# Side-chain swaps in a nanobody against an ArsR family regulator

The target is an ArsR family transcriptional regulator from the Asgard group.

Target sequence: MSETWTAIPLRNLIVSILRKRHGVILNDELNRAVRKEWGKEPSRSEMNAALMQLEINGIVHVSQITKTKRRIEIIKDGLEFLAVDED

Starting nanobody (both chains numbered sequentially): QVQLQESGGGLVQAGGSLRLSCAASGIISSSNSMAWYRQTPGKQRERIAIILSGDRTYYVDSVKGRFTISRDDAKNTMYLQMNSLIPEDTAVYYCNLREIRGRRITRFWGRGTQVTVSS

Backbone model:
């Protein structure tokens, strides 16, 4: 069953949140922002999968700043998220 | 300027193993990822494995469990261990580096190395 008419895909929501936050967010803040917009907090597995796909496609960069905190940063290719990846 | 050189390709019987290497020369920012692509004639180049910052890895389903990507940052070298090879793995394998500087991506490619798996 598609969720497209009641929710947007998590990957698209993450990019939307990043754009509102000037392209940078910490993982805990991202989880809270997703909960606010999505109506539920994503599971660790869901968040990791979405972030991995964004990172694989060159849309975000994820860096570890402490053992428990990661920085998620939109990169230049991610500013054109809807464009086809021409890598 | 970064240059990439693949090595380790060749002819191998089905069920066999090969280890590919990709040596990177030049100064590389710590914000980078490396990947292996492969291409057969008449088909689009396919990314089959990627190693991201923090050594996180991803594989396409067709190679999961058989191929292992790794890197040695001290030598600026990436590896692809290919086990349980099948004829469908026959392709030219390309090394790719994505370097991130100030939210910009620069991409570098090797020249490729042929892998041929005979039945």
């Amino acid at each position: 069953m598609s969720e497209t008419w009641t929710a947007i895909p998590l990957r698209n929501l993450i990019v939307s949140i990043l754009r509102k936050r000037h392209g940078v967010i910490l993982n805990d803040e991202l989880n809270r922002a997703v909960r606010k917009e999505w109506g539920k907090e994503p599971s660790r597995s869901e968040m990791n999968a979405a972030l991995m796909q964004l990172e694989i496609n060159g849309i975000v960069h994820v860096s570890q700043i402490t053992k428990t905190k990661r920085r998620i940063e939109i990169i230049k290719d991610g500013l054109e998220f809807l464009a086809v990846d021409e890598d | 300027q970064v240059q990439l050189q693949e090595s380790g390709g060749g002819l191998v019987q089905a069920g066999g193993s090969l280890r590919l290497s990709c040596a990177a020369s030049g100064i590389i920012s710590s914000s980078n990822s490396m990947a292996w692509y492969r291409q057969t004639p008449g088909k689009q180049r396919e990314r089959i494995a990627i190693i991201l910052s923090g050594d996180r890895t991803y594989y396409v389903d067709s190679v999961k469990g058989r191929f292992t990507i790794s890197r040695d940052d001290a030598k600026n070298t990436m590896y692809l261990q290919m086990n349980s090879l099948i004829p469908e793995d026959t392709a030219v394998y390309y090394c790719n580096l994505r370097e991130i500087r100030g939210r910009r991506i620069t991409r570098f490619w090797g020249r490729g190395t042929q892998v041929t798996v005979s039945s």

Every structure and binding outcome here is computed, and nothing has been measured.

## Step 1: L52→I and I105→V

With L52→I and I105→V, the binder is predicted to associate far less readily than the starting design, our initial baseline. In the baseline, L52 in CDR2 rests against the target's helical M52 and E55, while I105 in CDR3 meets target G58 and I75. The variant has no reliable pose. Altered branching or shorter reach could spoil the fit, but the swaps can't be separated.

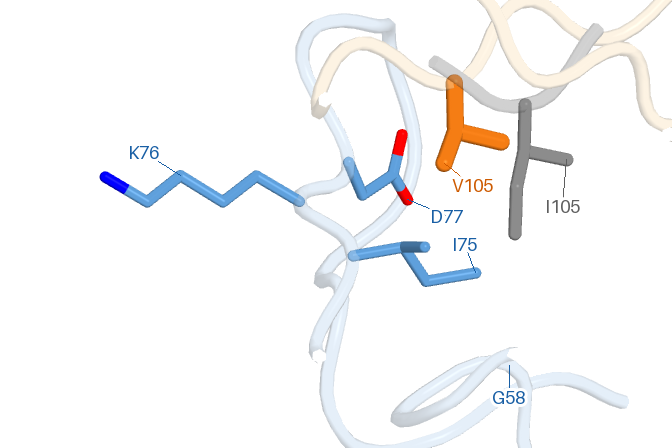
I105→V near target G58, I75, K76 and D77, with the old side chain gray, the new one orange and target residues blue. Each close-up shows one of several predicted models, with close polar atoms joined by dashes; the discussion ignores those that don't recur across predictions.

## Step 2: S53→R and R56→L

S53→R with R56→L leaves the predicted hold much looser. In CDR2, S53 grazes target H61 and V62, and R56 forms a salt bridge with target E55. Leucine cannot keep that bridge and arginine may crowd position 53, though the modelled placement is too uncertain to check.

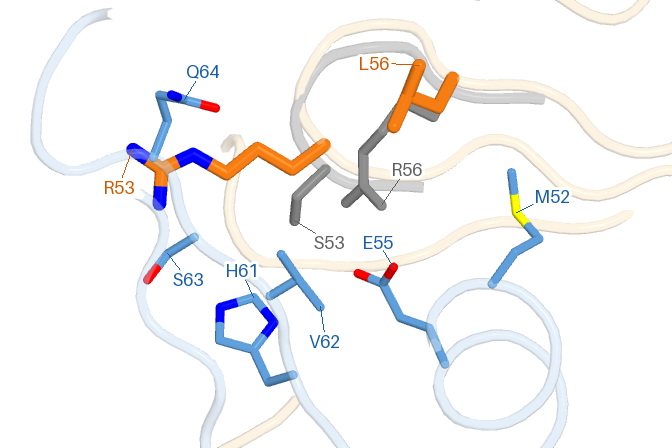
S53→R and R56→L overlaid on the earlier pose, near target E55, H61 and V62.

## Step 3: G54→L

Under G54→L, predicted affinity goes up sharply. Glycine at this CDR2 position makes no consistent contact, whereas leucine reaches Q64 and R70 on the target's strands. Both have aliphatic stretches that a hydrophobic side chain can cover, which probably explains the gain.

Elsewhere, binder R103 gains contact with target K76, and R56 comes near the like-charged target R70. Binder R47 loses its hydrogen bond to the target's I56 backbone, and R107 loses its salt bridge to target D77. This variant becomes the baseline.

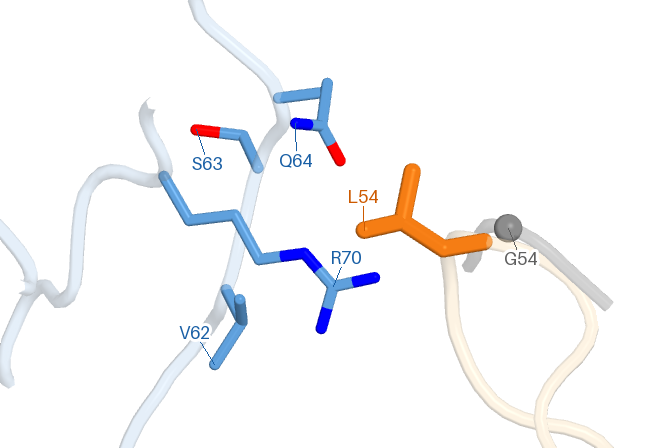
G54→L beside target V62, S63, Q64 and R70.

## Step 4: L52→F and L54→K

The predicted binding verdict for L52→F with L54→K: worsened. F52 keeps the leucine's contacts with target M52, E55 and I56. K54, however, lets go of target Q64 and R70, and binder S53 loses a hydrogen bond to the target's V62 backbone. Repulsion between lysine and R70 is plausible, although the phenylalanine may contribute too. The baseline stays.

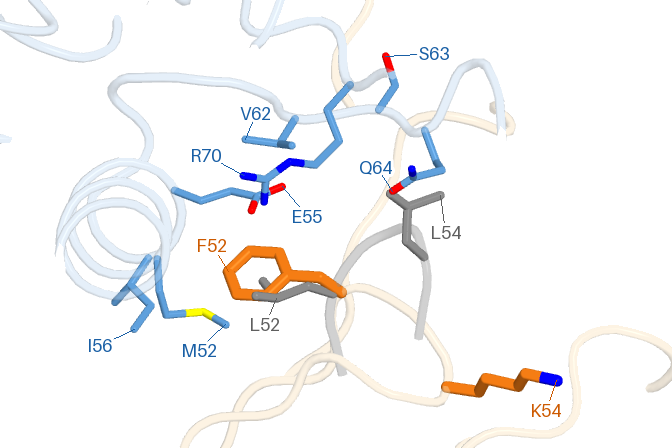
L52→F and L54→K with target M52, E55, I56, Q64 and R70.

## Step 5: L52→F and I105→L

The L52→F, I105→L variant is expected to associate far less readily than the baseline. The original residues touch the target's helix and its G58/I75 patch, respectively, but the variant cannot be placed with confidence. F52 still allows a pose in step 4, which casts some suspicion on L105 or the combination.

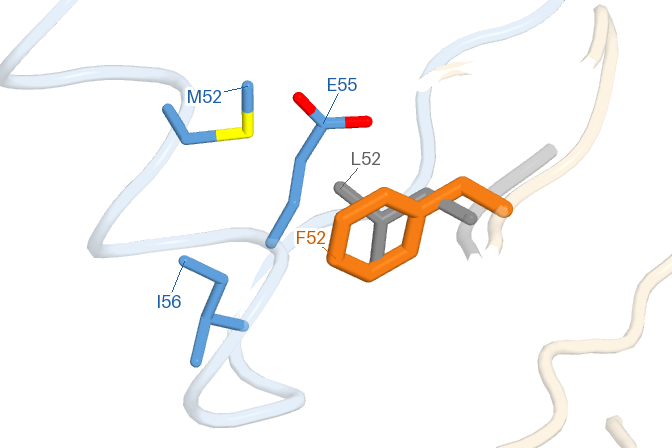
L52→F overlaid on the earlier pose, beside target M52, E55 and I56.

## Step 6: S30→T and Y58→S

S30→T with Y58→S leaves the modelled hold tighter. Neither residue at CDR1 position 30 makes a lasting contact. In CDR2, Y58 leans on target I56, while the smaller serine only skims M52 and I56, and binder R56 now lies against target M52. Removing the ring may let its neighbour settle, but neither swap is tested alone. Both enter the baseline.

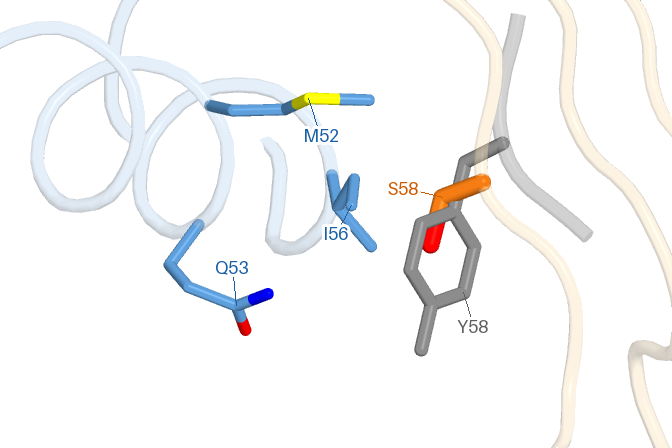
Y58→S near target M52, Q53 and I56.

## Step 7: S31→I and I100→L

Under S31→I and I100→L, computed affinity rises. In CDR1, S31 contacts and hydrogen-bonds to target H61. Isoleucine only brushes that histidine, and binder N32 supplies a hydrogen bond instead. In CDR3, L100 keeps contact with target H61 but gives up I75.

Binder R56 also loses target M52, and I105 loses target G58, so the contacts alone explain the gain poorly. The N32 bond may be part of it. Both swaps are carried forward.

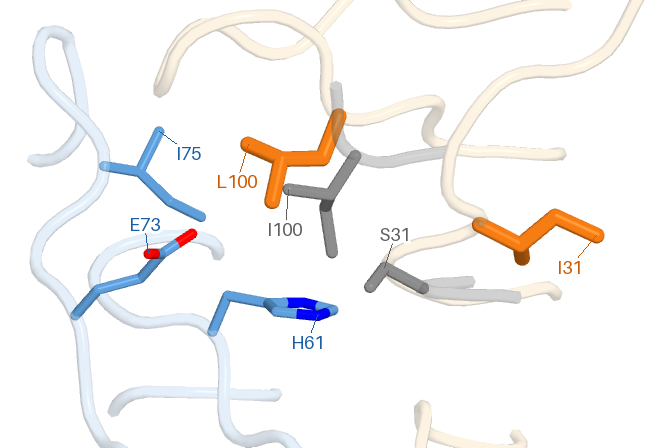
I100→L and S31→I around target H61, E73 and I75.

## Step 8: L54→Y and R107→Q

For L54→Y with R107→Q, the computed verdict is weaker binding. Tyrosine trades the leucine's contact with target R70 for S63 and Q64, including a hydrogen bond to the Q64 backbone. Binder L52 meanwhile loses target I56, suggesting that the ring shifts CDR2. Position 107 in CDR3 has no consistent contact either way, though its lost charge could matter. Neither swap is kept.

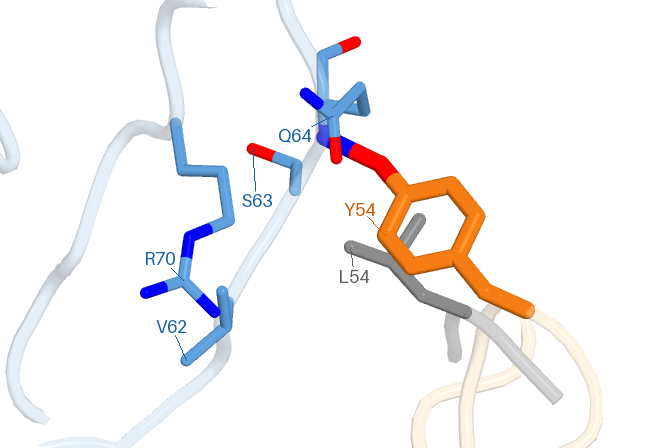
L54→Y beside target V62, S63, Q64 and R70.

## Step 9: L100→W

The L100→W variant is predicted to associate about as readily as the baseline. Tryptophan extends the contact from target H61 to E73 and I75, and binder R56 regains target M52. But binder R103 loses its backbone hydrogen bond to target H22 and its contact with G23, while moving away from the like-charged R71. The changes seem to cancel, and L100 stays.

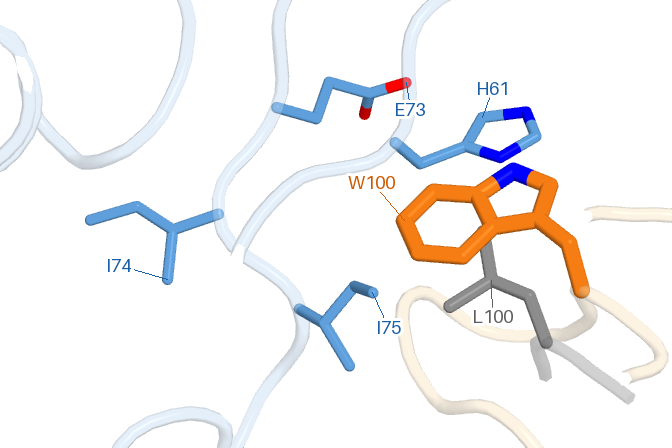
L100→W beside target H61, E73, I74 and I75.

## Step 10: L52→I and R107→E

L52→I with R107→E leaves the predicted grip far looser. I52 touches the same target M52, E55 and I56 as leucine, and position 107 remains unengaged, so the contacts don't explain the drop. Isoleucine may fit the helix poorly, or glutamate may be repelled by target D77, the former partner of R107.

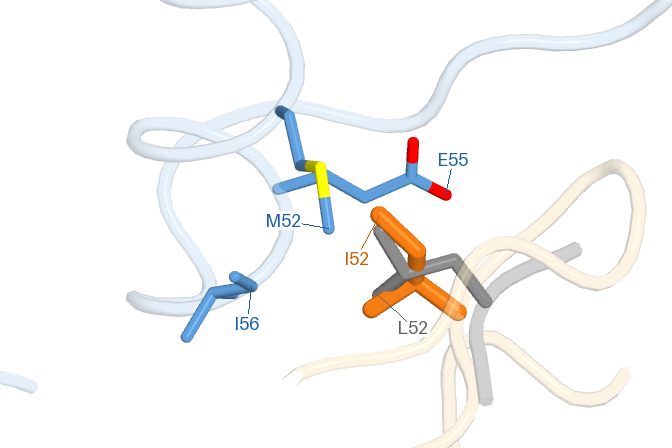
L52→I against target M52, E55 and I56.

## Step 11: L100→Y

Under L100→Y, predicted affinity holds roughly steady. Tyrosine keeps target H61, adds I75 and hydrogen-bonds to E73, while binder R56 again reaches target M52. As with tryptophan, extra contacts bring no clear benefit, suggesting that this position has room for a ring without needing one. The baseline is unchanged.

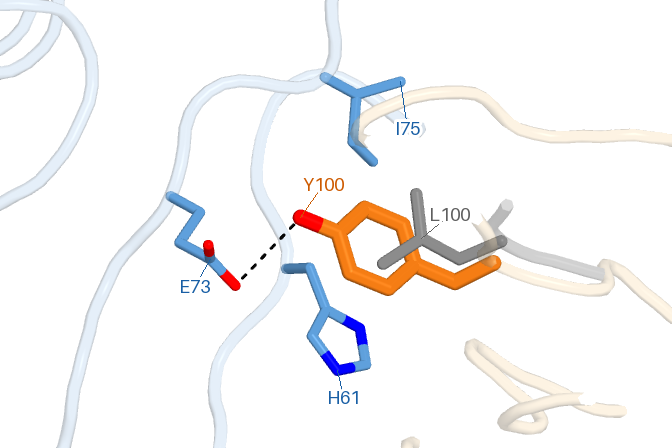
L100→Y beside target H61, E73 and I75.

## Step 12: L52→K and L54→Q

The modelled binding verdict for L52→K with L54→Q: much worse. The baseline leucines cover the target's helix and R70, and the variant has no trustworthy pose. Charged and polar groups are costly to bury, which may outweigh any attraction between K52 and target E55.

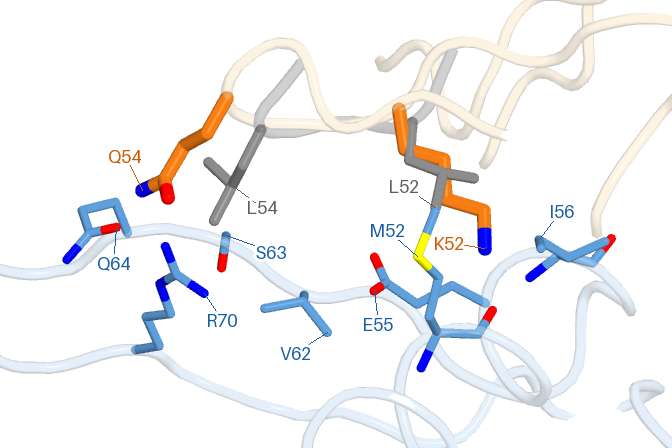
L52→K and L54→Q overlaid on the earlier pose, near target M52, E55, I56 and R70.

## Step 13: T30→S and I31→S

With T30→S and I31→S restoring both original serines, the binder is expected to associate less readily. Position 30 loses its light touch on target H61, while position 31 keeps one. Binder N32 loses its hydrogen bond to H61, even as L54 regains target Q64 and L100 regains target I75. The branched pair may help position N32, and it stays in the baseline.

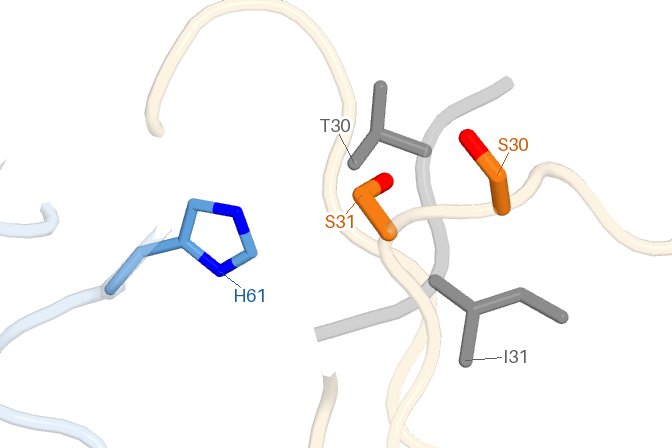
I31→S and T30→S around target H61.

## Step 14: L54→N and R107→M

L54→N with R107→M leaves the computed hold much weaker. L54 lies against target R70, whereas R107 has no regular partner. No dependable pose emerges for the variant. Losing the leucine's nonpolar surface is a reasonable suspect, but position 107 also loses its charge.

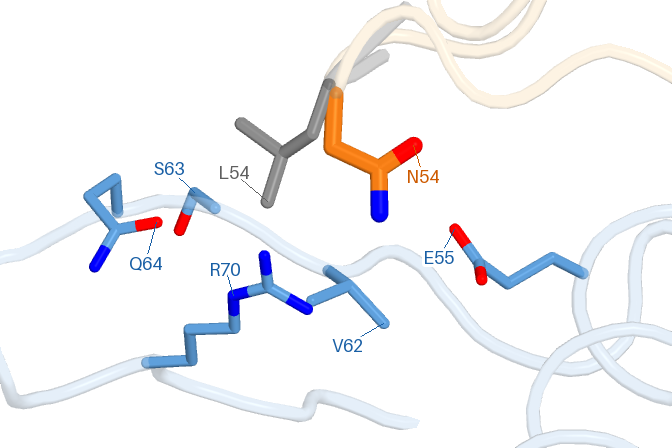
L54→N overlaid on the earlier pose, near target V62, S63, Q64 and R70.

## Step 15: I31→K and L54→D

Under I31→K and L54→D, predicted affinity falls steeply. These swaps put charges where nonpolar residues meet target H61 and R70. Aspartate might look like a natural partner for R70, yet the model finds no convincing pose. The cost of stripping water from either new charge could be responsible.

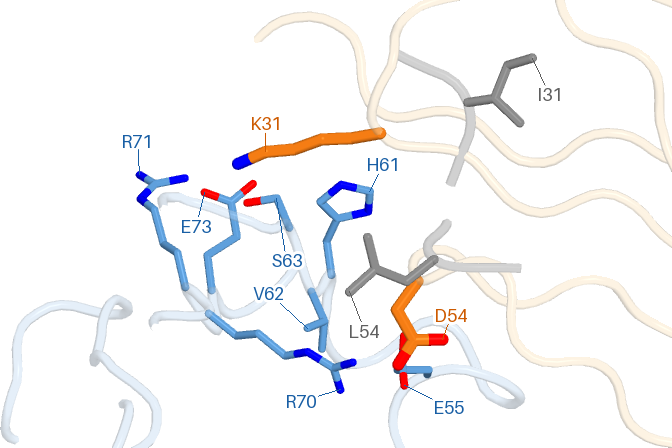
L54→D and I31→K overlaid on the earlier pose, near target H61, R70 and E73.

## Step 16: L52→Y and S53→T

For L52→Y with S53→T, the predicted verdict is far poorer binding. In the baseline, L52 fits against the target's helix and S53 hydrogen-bonds to the target's V62 backbone. Both replacements add bulk and may crowd this stretch, but the variant's position is too uncertain to tell.

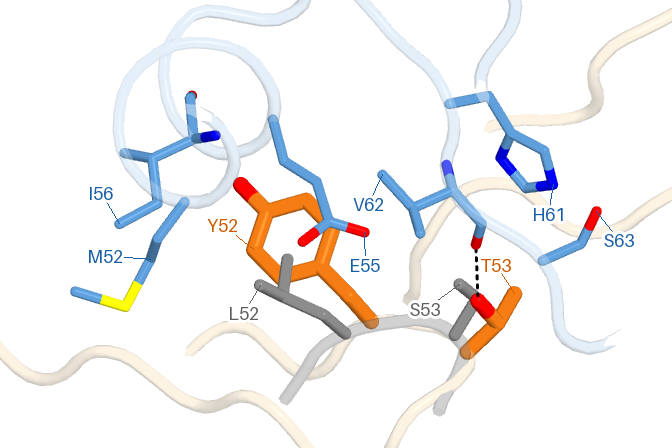
L52→Y and S53→T with target M52, E55, I56, H61 and V62.

## The resulting design

The best design overall comes from step 7 and carries S30→T, S31→I, G54→L, Y58→S and I100→L. It is predicted to bind far better than the start, with a confidently modelled interface.

Final sequence: QVQLQESGGGLVQAGGSLRLSCAASGIISTINSMAWYRQTPGKQRERIAIILSLDRTSYVDSVKGRFTISRDDAKNTMYLQMNSLIPEDTAVYYCNLRELRGRRITRFWGRGTQVTVSS

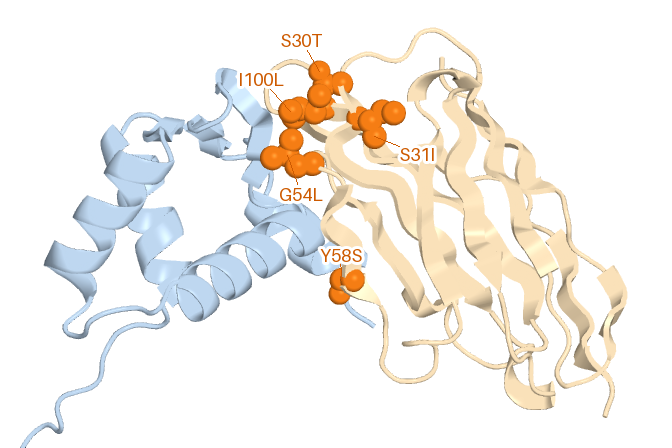
The whole final complex, with the target pale blue, the binder pale orange and side chains that differ from the start as orange spheres.

## What this target wants

On the target's M52/E55/I56 helix, the predictions favor nonpolar cover from binder I50 and L52. R56 adds a salt bridge to target E55, and R98 hydrogen-bonds to the helix backbone.

Along the target's strands, they favor leucine at binder position 54 against R70, the clearest single gain, with a small S53 bonding to the V62 backbone. Target H61 takes a hydrogen bond from binder N32, apparently helped by T30 and I31. It also contacts position 100, where leucine, tryptophan and tyrosine do about equally well. Binder position 58 doesn't appear to need a ring.

At the target's loops, the favored design keeps I105 against I75, R103 bonded to the H22 and K76 backbones, and R104 paired with D77.

The predictions discourage replacing binder L52, S53, I105 or R107, or putting a polar, charged or aromatic residue at 54. Every such variant fares worse, though each carries a second swap, so individual blame remains uncertain.